# Reading an antibody interface, mutation by mutation

The target is a putative pre-16S rRNA nuclease from Pseudomonadota.

Target sequence: MILAFDYGTQKIGVASGNELLGTATPLKALPCKNTQPNWDDIAALLKEWEPEALVVGLPLNMDGSDSESTVRARKFANRLHGRFGKKVWLIDERLSTREARERTGIKKADSRVDSMAAVIIAEGFFAGDAKVF

Starting antibody Fv, numbered sequentially along each chain: VH: QVQLQQSGAELVKPGASVKLSCKASGYTFTSYEIQWVKQRPGQGLEWIGEIFTSEGSTNYNQKFKGKATLTVDTSSSTAYMQLSSLTSEDSAVYYCANGDFYFKYWGQGTTLTVSS VL: DVVMTQTPLSLPVSLGDQASISCRSSQSLQDVSGSYELHWYLQKPGQSPKLLIYKASNRFSGVPDRFSGSGSGTDFTLKISRVEAEDLGVYFCSQDFYDIVTFGGGTKLEIK

Folding the sequences together gives this model.
């Protein structure tokens, strides 16, 4: 199983994923203080779920360049890897597939639920879309 | 050409505060973080902290929490560092640099002298 | 905090010599992509530092090809194939992989 993360400055969306089934479930988002993750919260999550790998979304600009959010997500992924020794995958969030979902009005992309973004990230990982690094 | 122009040398008394500036030109200010570094005479480099320039969020070296406060003014493409409760240990050259992961271009440095 | 240890502290050379500077980190600097988040700077006398090498082995724009970086894990090396007068100064390694940036103590490259 995996854990997927949608890093944000106020909170971090989290989803658990079953790689065998290709399904993801939103978990409770983790709050940040002064844009910093609570690393004890993340440690507890990893202890509870014992994931084989972690997945972090990269919110790239449409031209493939890093945005400020992309830089934060890359730093977060590096800290996950360094602190916990887990394999971390980066998933490109640019949207040929995801834009189609949003343009069709798919409610799961509703920004009111940060952990739903982490579900989308996990689904992209299972689909093999843009396991970019 | 990328340029970071820092404010001039400062001579201040212990217990005072000072605000140092770093004006950026030659690139889009909000595309890169601004980093701040301290160098005491004859010493190495010590990272103070960073600021994300579009929204103003910060990350500090624990040694400088409470000492340094980083801010930006995007309309003037200027980053600031305020140093408070100054002591002789704060006498140093202070650099700003741009870059997210490594420090690409550096300012010329501002010399701060705290004299009793 | 990640401790960055540079050796030697001082490296006297003759112009035209090869120079080699070592940097060791207390923890691995390998990032999620397999790259190394280890960087090298040169501070010439009276100047601010300038970026030379990023991610262990990549020369920054305008850096002559006589500079090369190598290494992996915790052990990194900067080499200068033929030292020129403009190469004199203090070399710093740094890491930005963990929560704070740390620098090595510096290596002064100077004339014998």
């Amino acid at each position: 199983m995996i854990l997927a993360f949608d890093y944000g400055t106020q909170k971090i969306g989290v989803a658990s994923g079953n790689e065998l089934l290709g399904t993801a479930t939103p978990l409770k988002a983790l709050p940040c203080k002064n844009t910093q993750p609570n690393w004890d919260d993340i440690a507890a999550l990893l202890k509870e779920w014992e994931p084989e790998a972690l997945v972090v979304g990269l919110p790239l600009n449409m031209d493939g360049s890093d945005s400020e959010s992309t830089v934060r997500a890359r730093k977060f992924a590096n800290r996950l890897h360094g602190r916990f020794g887990k394999k971390v995958w980066l998933i490109d969030e640019r949207l040929s597939t995801r834009e189609a979902r949003e343009r069709t009005g798919i409610k799961k992309a509703d920004s009111r639920v940060d952990s739903m973004a982490a579900v989308i990230i996990a689904e992209g990982f299972f689909a093999g879309d843009a396991k970019v690094f | 050409q990328v340029q970071l122009q820092q404010s001039g040398a400062e001579l201040v008394k212990p217990g005072a505060s000072v605000k140092l500036s770093c004006k950026a030109s030659g690139y889009t200010f909000t595309s890169y973080e601004i980093q701040w570094v301290k160098q005491r005479p004859g010493q190495g480099l010590e990272w103070i902290g960073e600021i994300f320039t579009s929204e103003g969020s910060t990350n500090y070296n624990q040694k400088f929490k409470g000492k340094a406060t980083l801010t930006v003014d995007t309309s003037s493409s200027t980053a600031y560092m305020q140093l408070s409760s100054l002591t002789s240990e704060d006498s140093a050259v202070y650099y700003c640099a741009n870059g997210d992961f490594y420090f690409k271009y550096w300012g010329q440095g501002t010399t701060l002298t705290v004299s009793s | 905090d990640v401790v960055m240890t540079q050796t030697p502290l001082s490296l006297p050379v003759s112009l035209g010599d090869q120079a080699s500077i070592s940097c060791r980190s207390s923890q691995s600097l390998q990032d999620v992509s397999g790259s190394y988040e280890l960087h090298w700077y040169l501070q010439k006398p009276g100047q601010s530092p300038k970026l030379l090498i990023y991610k262990a082995s990549n020369r920054f724009s305008g850096v002559p090809d006589r500079f090369s970086g190598s290494g992996s894990g915790t052990d990194f090396t900067l080499k200068i194939s033929r030292v020129e007068a403009e190469d004199l100064g203090v070399y710093f390694c740094s890491q930005d992989f963990y929560d704070i940036v740390t620098f090595g103590g510096g290596t002064k490259l100077e004339i014998k």

All structures and binding outcomes here are computed predictions, not measurements.

## Light-chain S to N at position 33

How does this mutant stack up against the starting design on binding?

Prediction: Far behind it. Light-chain S33, in CDR-L1, rests against target F133. With the larger asparagine, the antibody cannot be placed reliably on the target, so there are no contacts to explain the drop. The starting design remains the current lead.

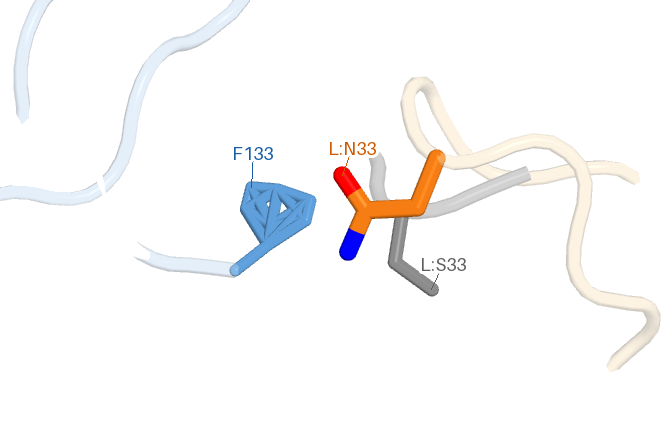
Light-chain S to N at position 33 near target F133, overlaid on the earlier pose, with the old side chain gray, the new orange and target residues blue. Each close-up shows one of several predicted models, with close polar atoms joined by dashes; the text goes by what most predictions agree on, which may be fewer bonds.

## Heavy-chain D to N at position 100

Good or bad for binding: trading this CDR-H3 aspartate for asparagine?

Prediction: Good, by a wide margin. Both residues touch target V71 and form a backbone hydrogen bond with target K75. Elsewhere, heavy-chain E55 gains a backbone hydrogen bond to target E68. A neutral amide may be easier to bury beside valine than a charge with no salt bridge. This mutant becomes the current lead.

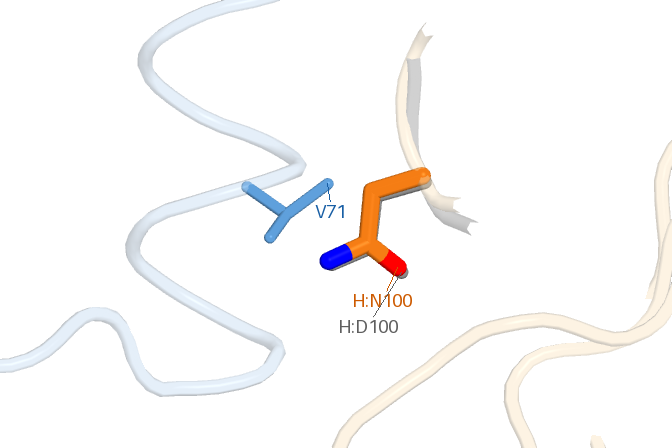
Heavy-chain D to N at position 100, beside target V71.

## Light-chain F to W at position 97 and Y to W at position 98

Suppose CDR-L3 carries both tryptophans. Does the antibody become a poorer binder?

Prediction: Yes, a poorer one. Position 97 keeps target N78 but exchanges G82 for H81, while position 98 keeps target G82 and loses its backbone hydrogen bond to R79. The heavy chain gains contact with target T35 but loses hydrogen bonds to E68 and Q36. The larger rings may shift the whole antibody. Neither is kept.

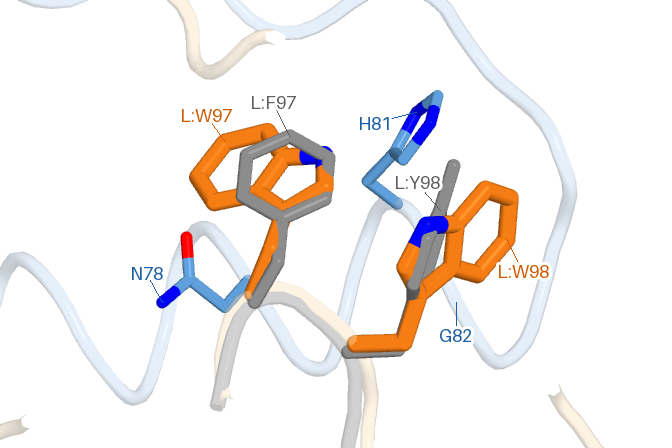
Light-chain F to W at position 97 and Y to W at position 98 near target N78, H81 and G82, with the old binder overlaid on the new pose.

## Heavy-chain F to Y at position 52 and F to Q at position 101

Any binding penalty from these more polar side chains?

Prediction: Yes, a large one. In the current lead, F52 in CDR-H2 lies against target E68, V71 and R72, and F101 in CDR-H3 against V71, R74 and K75. The mutant has no dependable pose. The phenyl rings probably suit the valine and the hydrocarbon stems of its charged neighbors, though neither mutation can be blamed alone. Both are dropped.

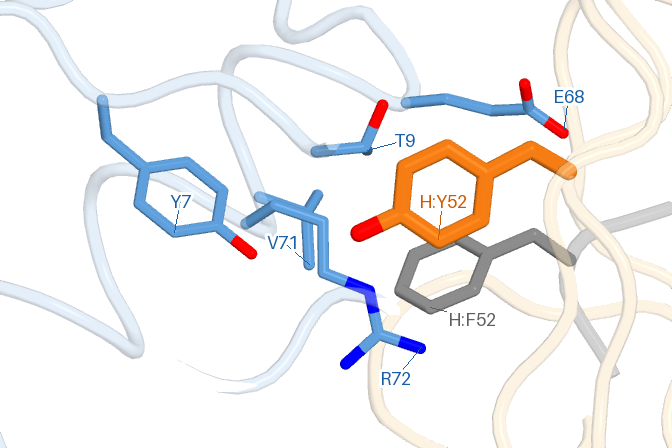
Heavy-chain F to Y at position 52, with target residues including E68, V71 and R72.

## Light-chain S to N at position 33 and F to L at position 97

True or false: this pair costs the antibody some binding.

Prediction: False; it gains binding. Light-chain N33 touches target F133 as serine does, while L97 keeps target N78 and lets go of G82. The smaller leucine may fit more comfortably against this helix. Notice that N33, so damaging in the starting design, is tolerated in this setting. Both mutations enter the current lead.

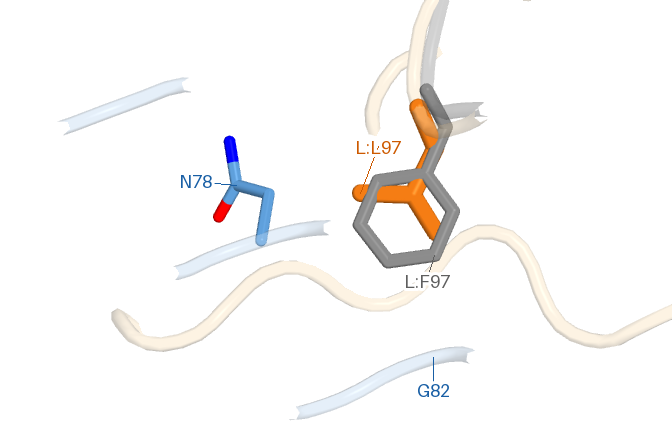
Light-chain F to L at position 97, beside target N78 and G82.

## Heavy-chain F to E at position 52

Which word fits this mutant's binding: stronger or weaker?

Prediction: Weaker, and greatly so. Heavy-chain F52 covers target E68, V71 and R72, whereas glutamate yields no trustworthy arrangement of the complex. It could in principle pair with R72, but losing the ring and bringing a negative charge near E68 probably outweigh that. Phenylalanine stays.

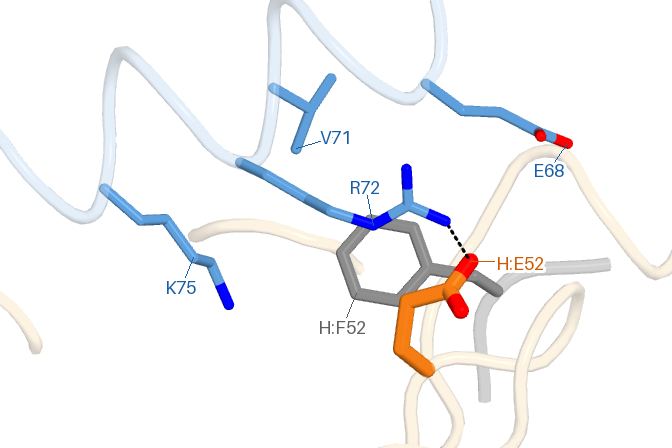
Heavy-chain F to E at position 52, with target E68, V71, R72 and K75.

## Light-chain Y to V at position 98

How does the valine mutant compare with the current lead on binding?

Prediction: Roughly level. Either side chain sits against target G82, suggesting that the ring is dispensable. Elsewhere, new contacts with target T35 and H81 may offset a lost hydrogen bond to Q36. The current lead keeps tyrosine.

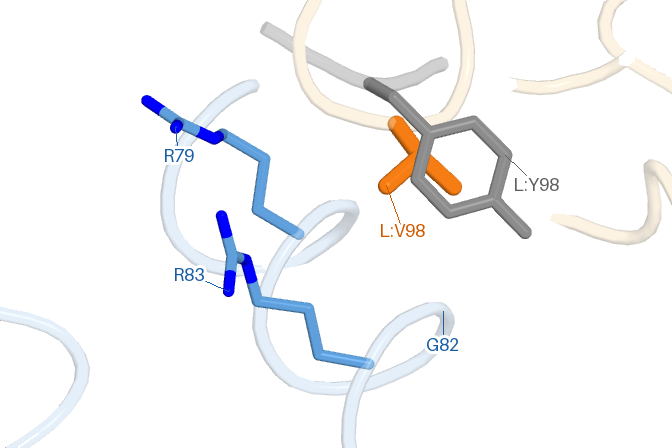
Light-chain Y to V at position 98, with target R79, G82 and R83.

## Heavy-chain K to D at position 104 and light-chain D to N at position 31

Are these charge changes good or bad for binding?

Prediction: Neither good nor bad. Heavy-chain position 104, in CDR-H3, makes no consistent target contact with either residue. Light-chain position 31, in CDR-L1, only grazes target N78 and H81 before and after. Both seem too peripheral to matter much, and neither mutation is adopted.

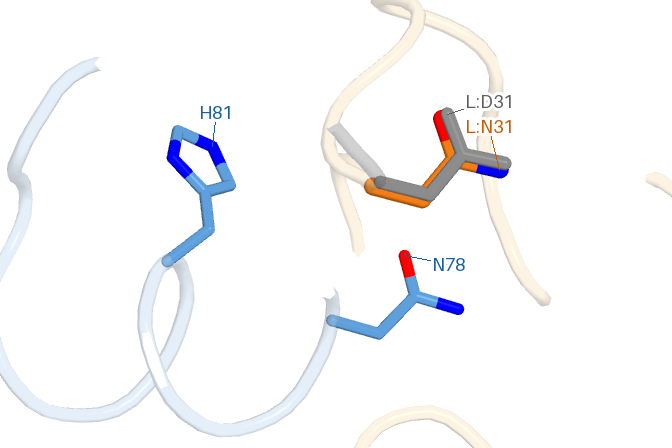
Light-chain D to N at position 31, near target N78 and H81.

## Light-chain N to S at position 33

Suppose serine returns here. Is the antibody a poorer binder?

Prediction: No, about as good as before. Light-chain N33 rests on target F133, while serine merely brushes V132 and F133. Because this mutant retains light-chain L97, the earlier paired gain probably comes from the leucine. The current lead keeps N33.

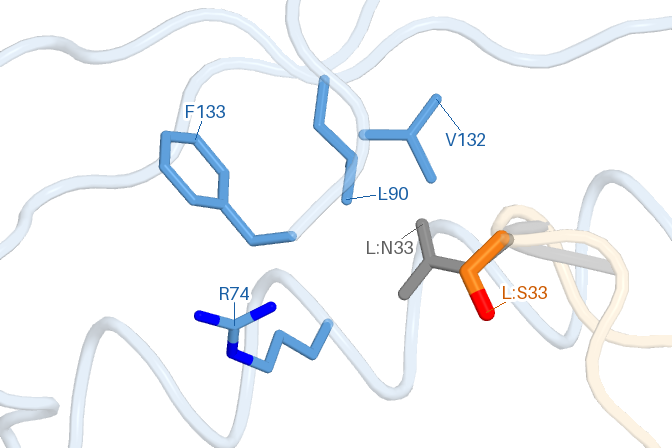
Light-chain N to S at position 33, with target R74, L90, V132 and F133.

## Heavy-chain S to N at position 54 and N to S at position 100

Does this exchange carry a binding penalty?

Prediction: Yes, a steep one. In CDR-H2, N54 keeps serine's contacts with target E68 and adds a hydrogen bond to R72. Heavy-chain S100 preserves the contacts with target V71 and K75. Among other shifts, heavy-chain F52 leaves target V71, and heavy-chain E55 loses its backbone hydrogen bond to E68. Those losses may matter, but with contacts also gained, the size of the drop is unexplained. Both mutations are discarded.

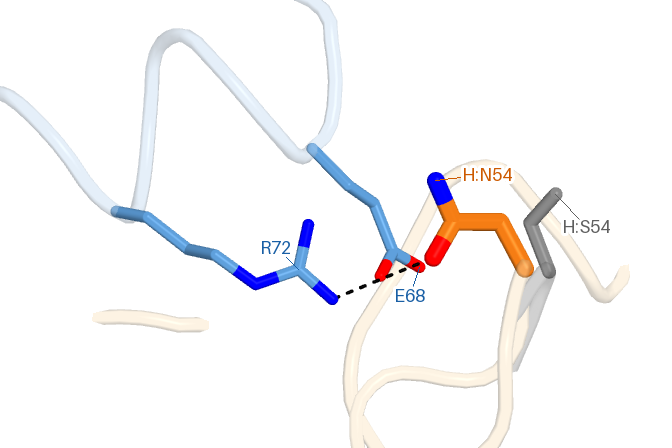
Heavy-chain S to N at position 54, beside target E68 and R72.

## Light-chain V to A at position 32 and L to I at position 97

True or false: these mutations take away some binding.

Prediction: True, much is lost. V32, in CDR-L1, nestles among target A77, H81, V88 and L90. Alanine keeps the backbone hydrogen bond to target N78 but no longer reaches H81 or L90. Isoleucine, like leucine, touches N78. An underfilled hydrophobic patch is a plausible cause, although isoleucine's different branching may contribute. The current lead stands.

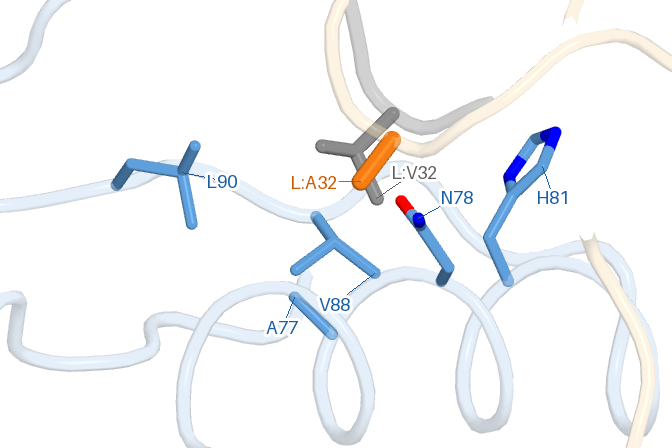
Light-chain V to A at position 32, among target A77, N78, H81, V88 and L90.

## Heavy-chain E to H at position 55 and light-chain N to M at position 33

Stronger or weaker: how does this mutant bind?

Prediction: Far weaker. Heavy-chain E55, in CDR-H2, forms a salt bridge with target R72 and, despite their like charges, a backbone hydrogen bond with target E68. Histidine loses both, and neighboring contacts with E68 rearrange. Light-chain M33 touches target V132 as well as F133. The lost salt bridge is a likely cause, though it is not tested alone. Neither mutation is kept.

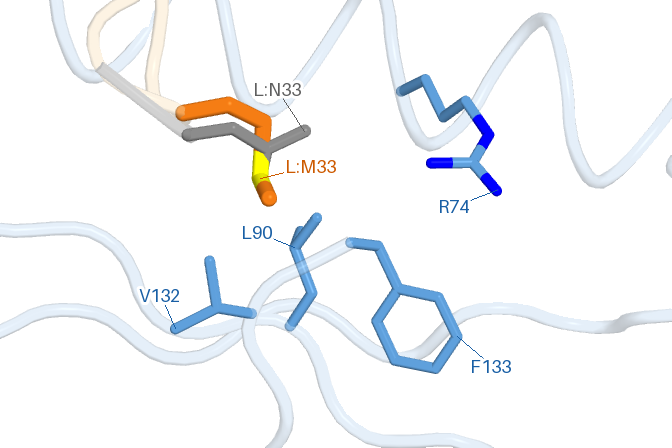
Light-chain N to M at position 33, with target R74, L90, V132 and F133.

## Heavy-chain S to I at position 57 and T to S at position 58

Where does this CDR-H2 mutant stand against the current lead on binding?

Prediction: Ahead of it. Position 57 gives up a hydrogen bond to target R72 and instead leans on target T35, which position 58 only skims with either residue. Nonpolar contact with threonine may be worth more than the hydrogen bond, but the credit belongs to the pair. Both join the current lead.

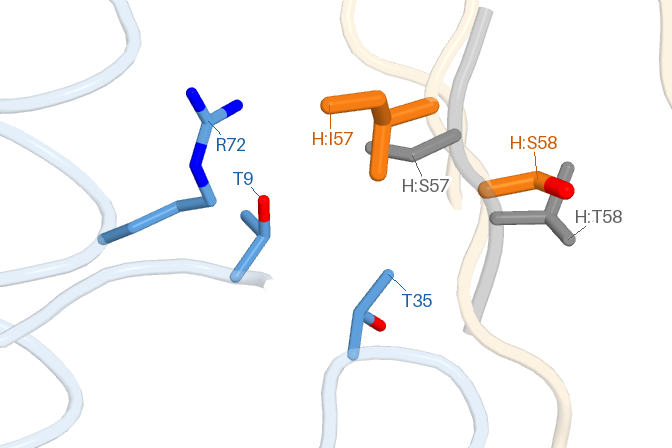
Heavy-chain S to I at position 57 and T to S at position 58, with target T9, T35 and R72.

## Heavy-chain N to D at position 100 and light-chain N to W at position 33

Good or bad for binding: restoring aspartate while adding tryptophan?

Prediction: Very bad. In the current lead, heavy-chain N100 engages target V71 and K75, and light-chain N33 lightly touches target L90 and F133. The mutant cannot be positioned with confidence. Aspartate undoes an earlier gain and tryptophan may crowd its site, but their effects cannot be separated. Both are dropped.

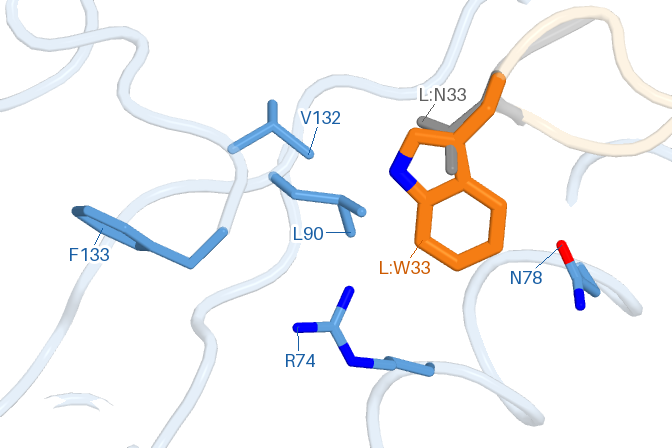
Light-chain N to W at position 33, with target residues including L90, V132 and F133.

## What this target wants from a binder

The best design overall: VH: QVQLQQSGAELVKPGASVKLSCKASGYTFTSYEIQWVKQRPGQGLEWIGEIFTSEGISNYNQKFKGKATLTVDTSSSTAYMQLSSLTSEDSAVYYCANGNFYFKYWGQGTTLTVSS VL: DVVMTQTPLSLPVSLGDQASISCRSSQSLQDVNGSYELHWYLQKPGQSPKLLIYKASNRFSGVPDRFSGSGSGTDFTLKISRVEAEDLGVYFCSQDLYDIVTFGGGTKLEIK

It carries heavy-chain S to I at position 57, T to S at position 58 and D to N at position 100, plus light-chain S to N at position 33 and F to L at position 97. Its interface is modelled confidently, and its predicted binding is far better than the starting design's.

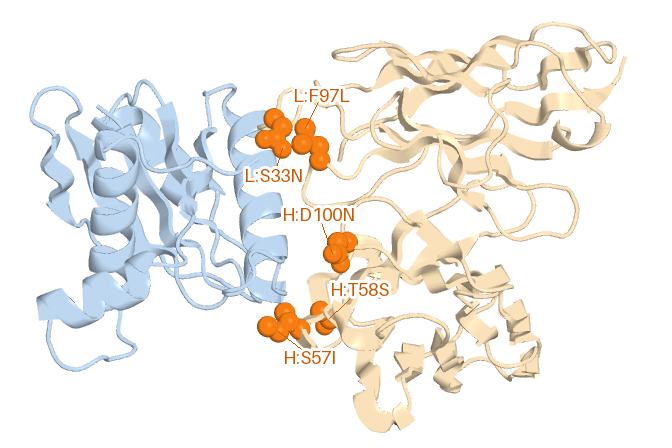
The final complex, with the target pale blue, the binder pale orange and side chains that differ from the start as orange spheres.

The predictions favor nonpolar side chains along the target's helix: heavy-chain F52 and F101 around target V71, light-chain V32 filling the patch by target A77 and L90, and a compact leucine at light-chain position 97. Heavy-chain I57, paired with S58, extends the packing to target T35.

Acidic residues appear to suit places where they form salt bridges: heavy-chain E33 and E50 with target K75, heavy-chain E55 with target R72, and light-chain D99 with target R79 and R83. Of these, only E55 is probed by mutation. At heavy-chain position 100, neutral asparagine is favored.

The predictions argue against a charge at heavy-chain position 52 and against paired tryptophans in CDR-L3. Less directly, since the evidence comes from double mutants, they also discourage shrinking light-chain V32 or replacing heavy-chain E55 or F101.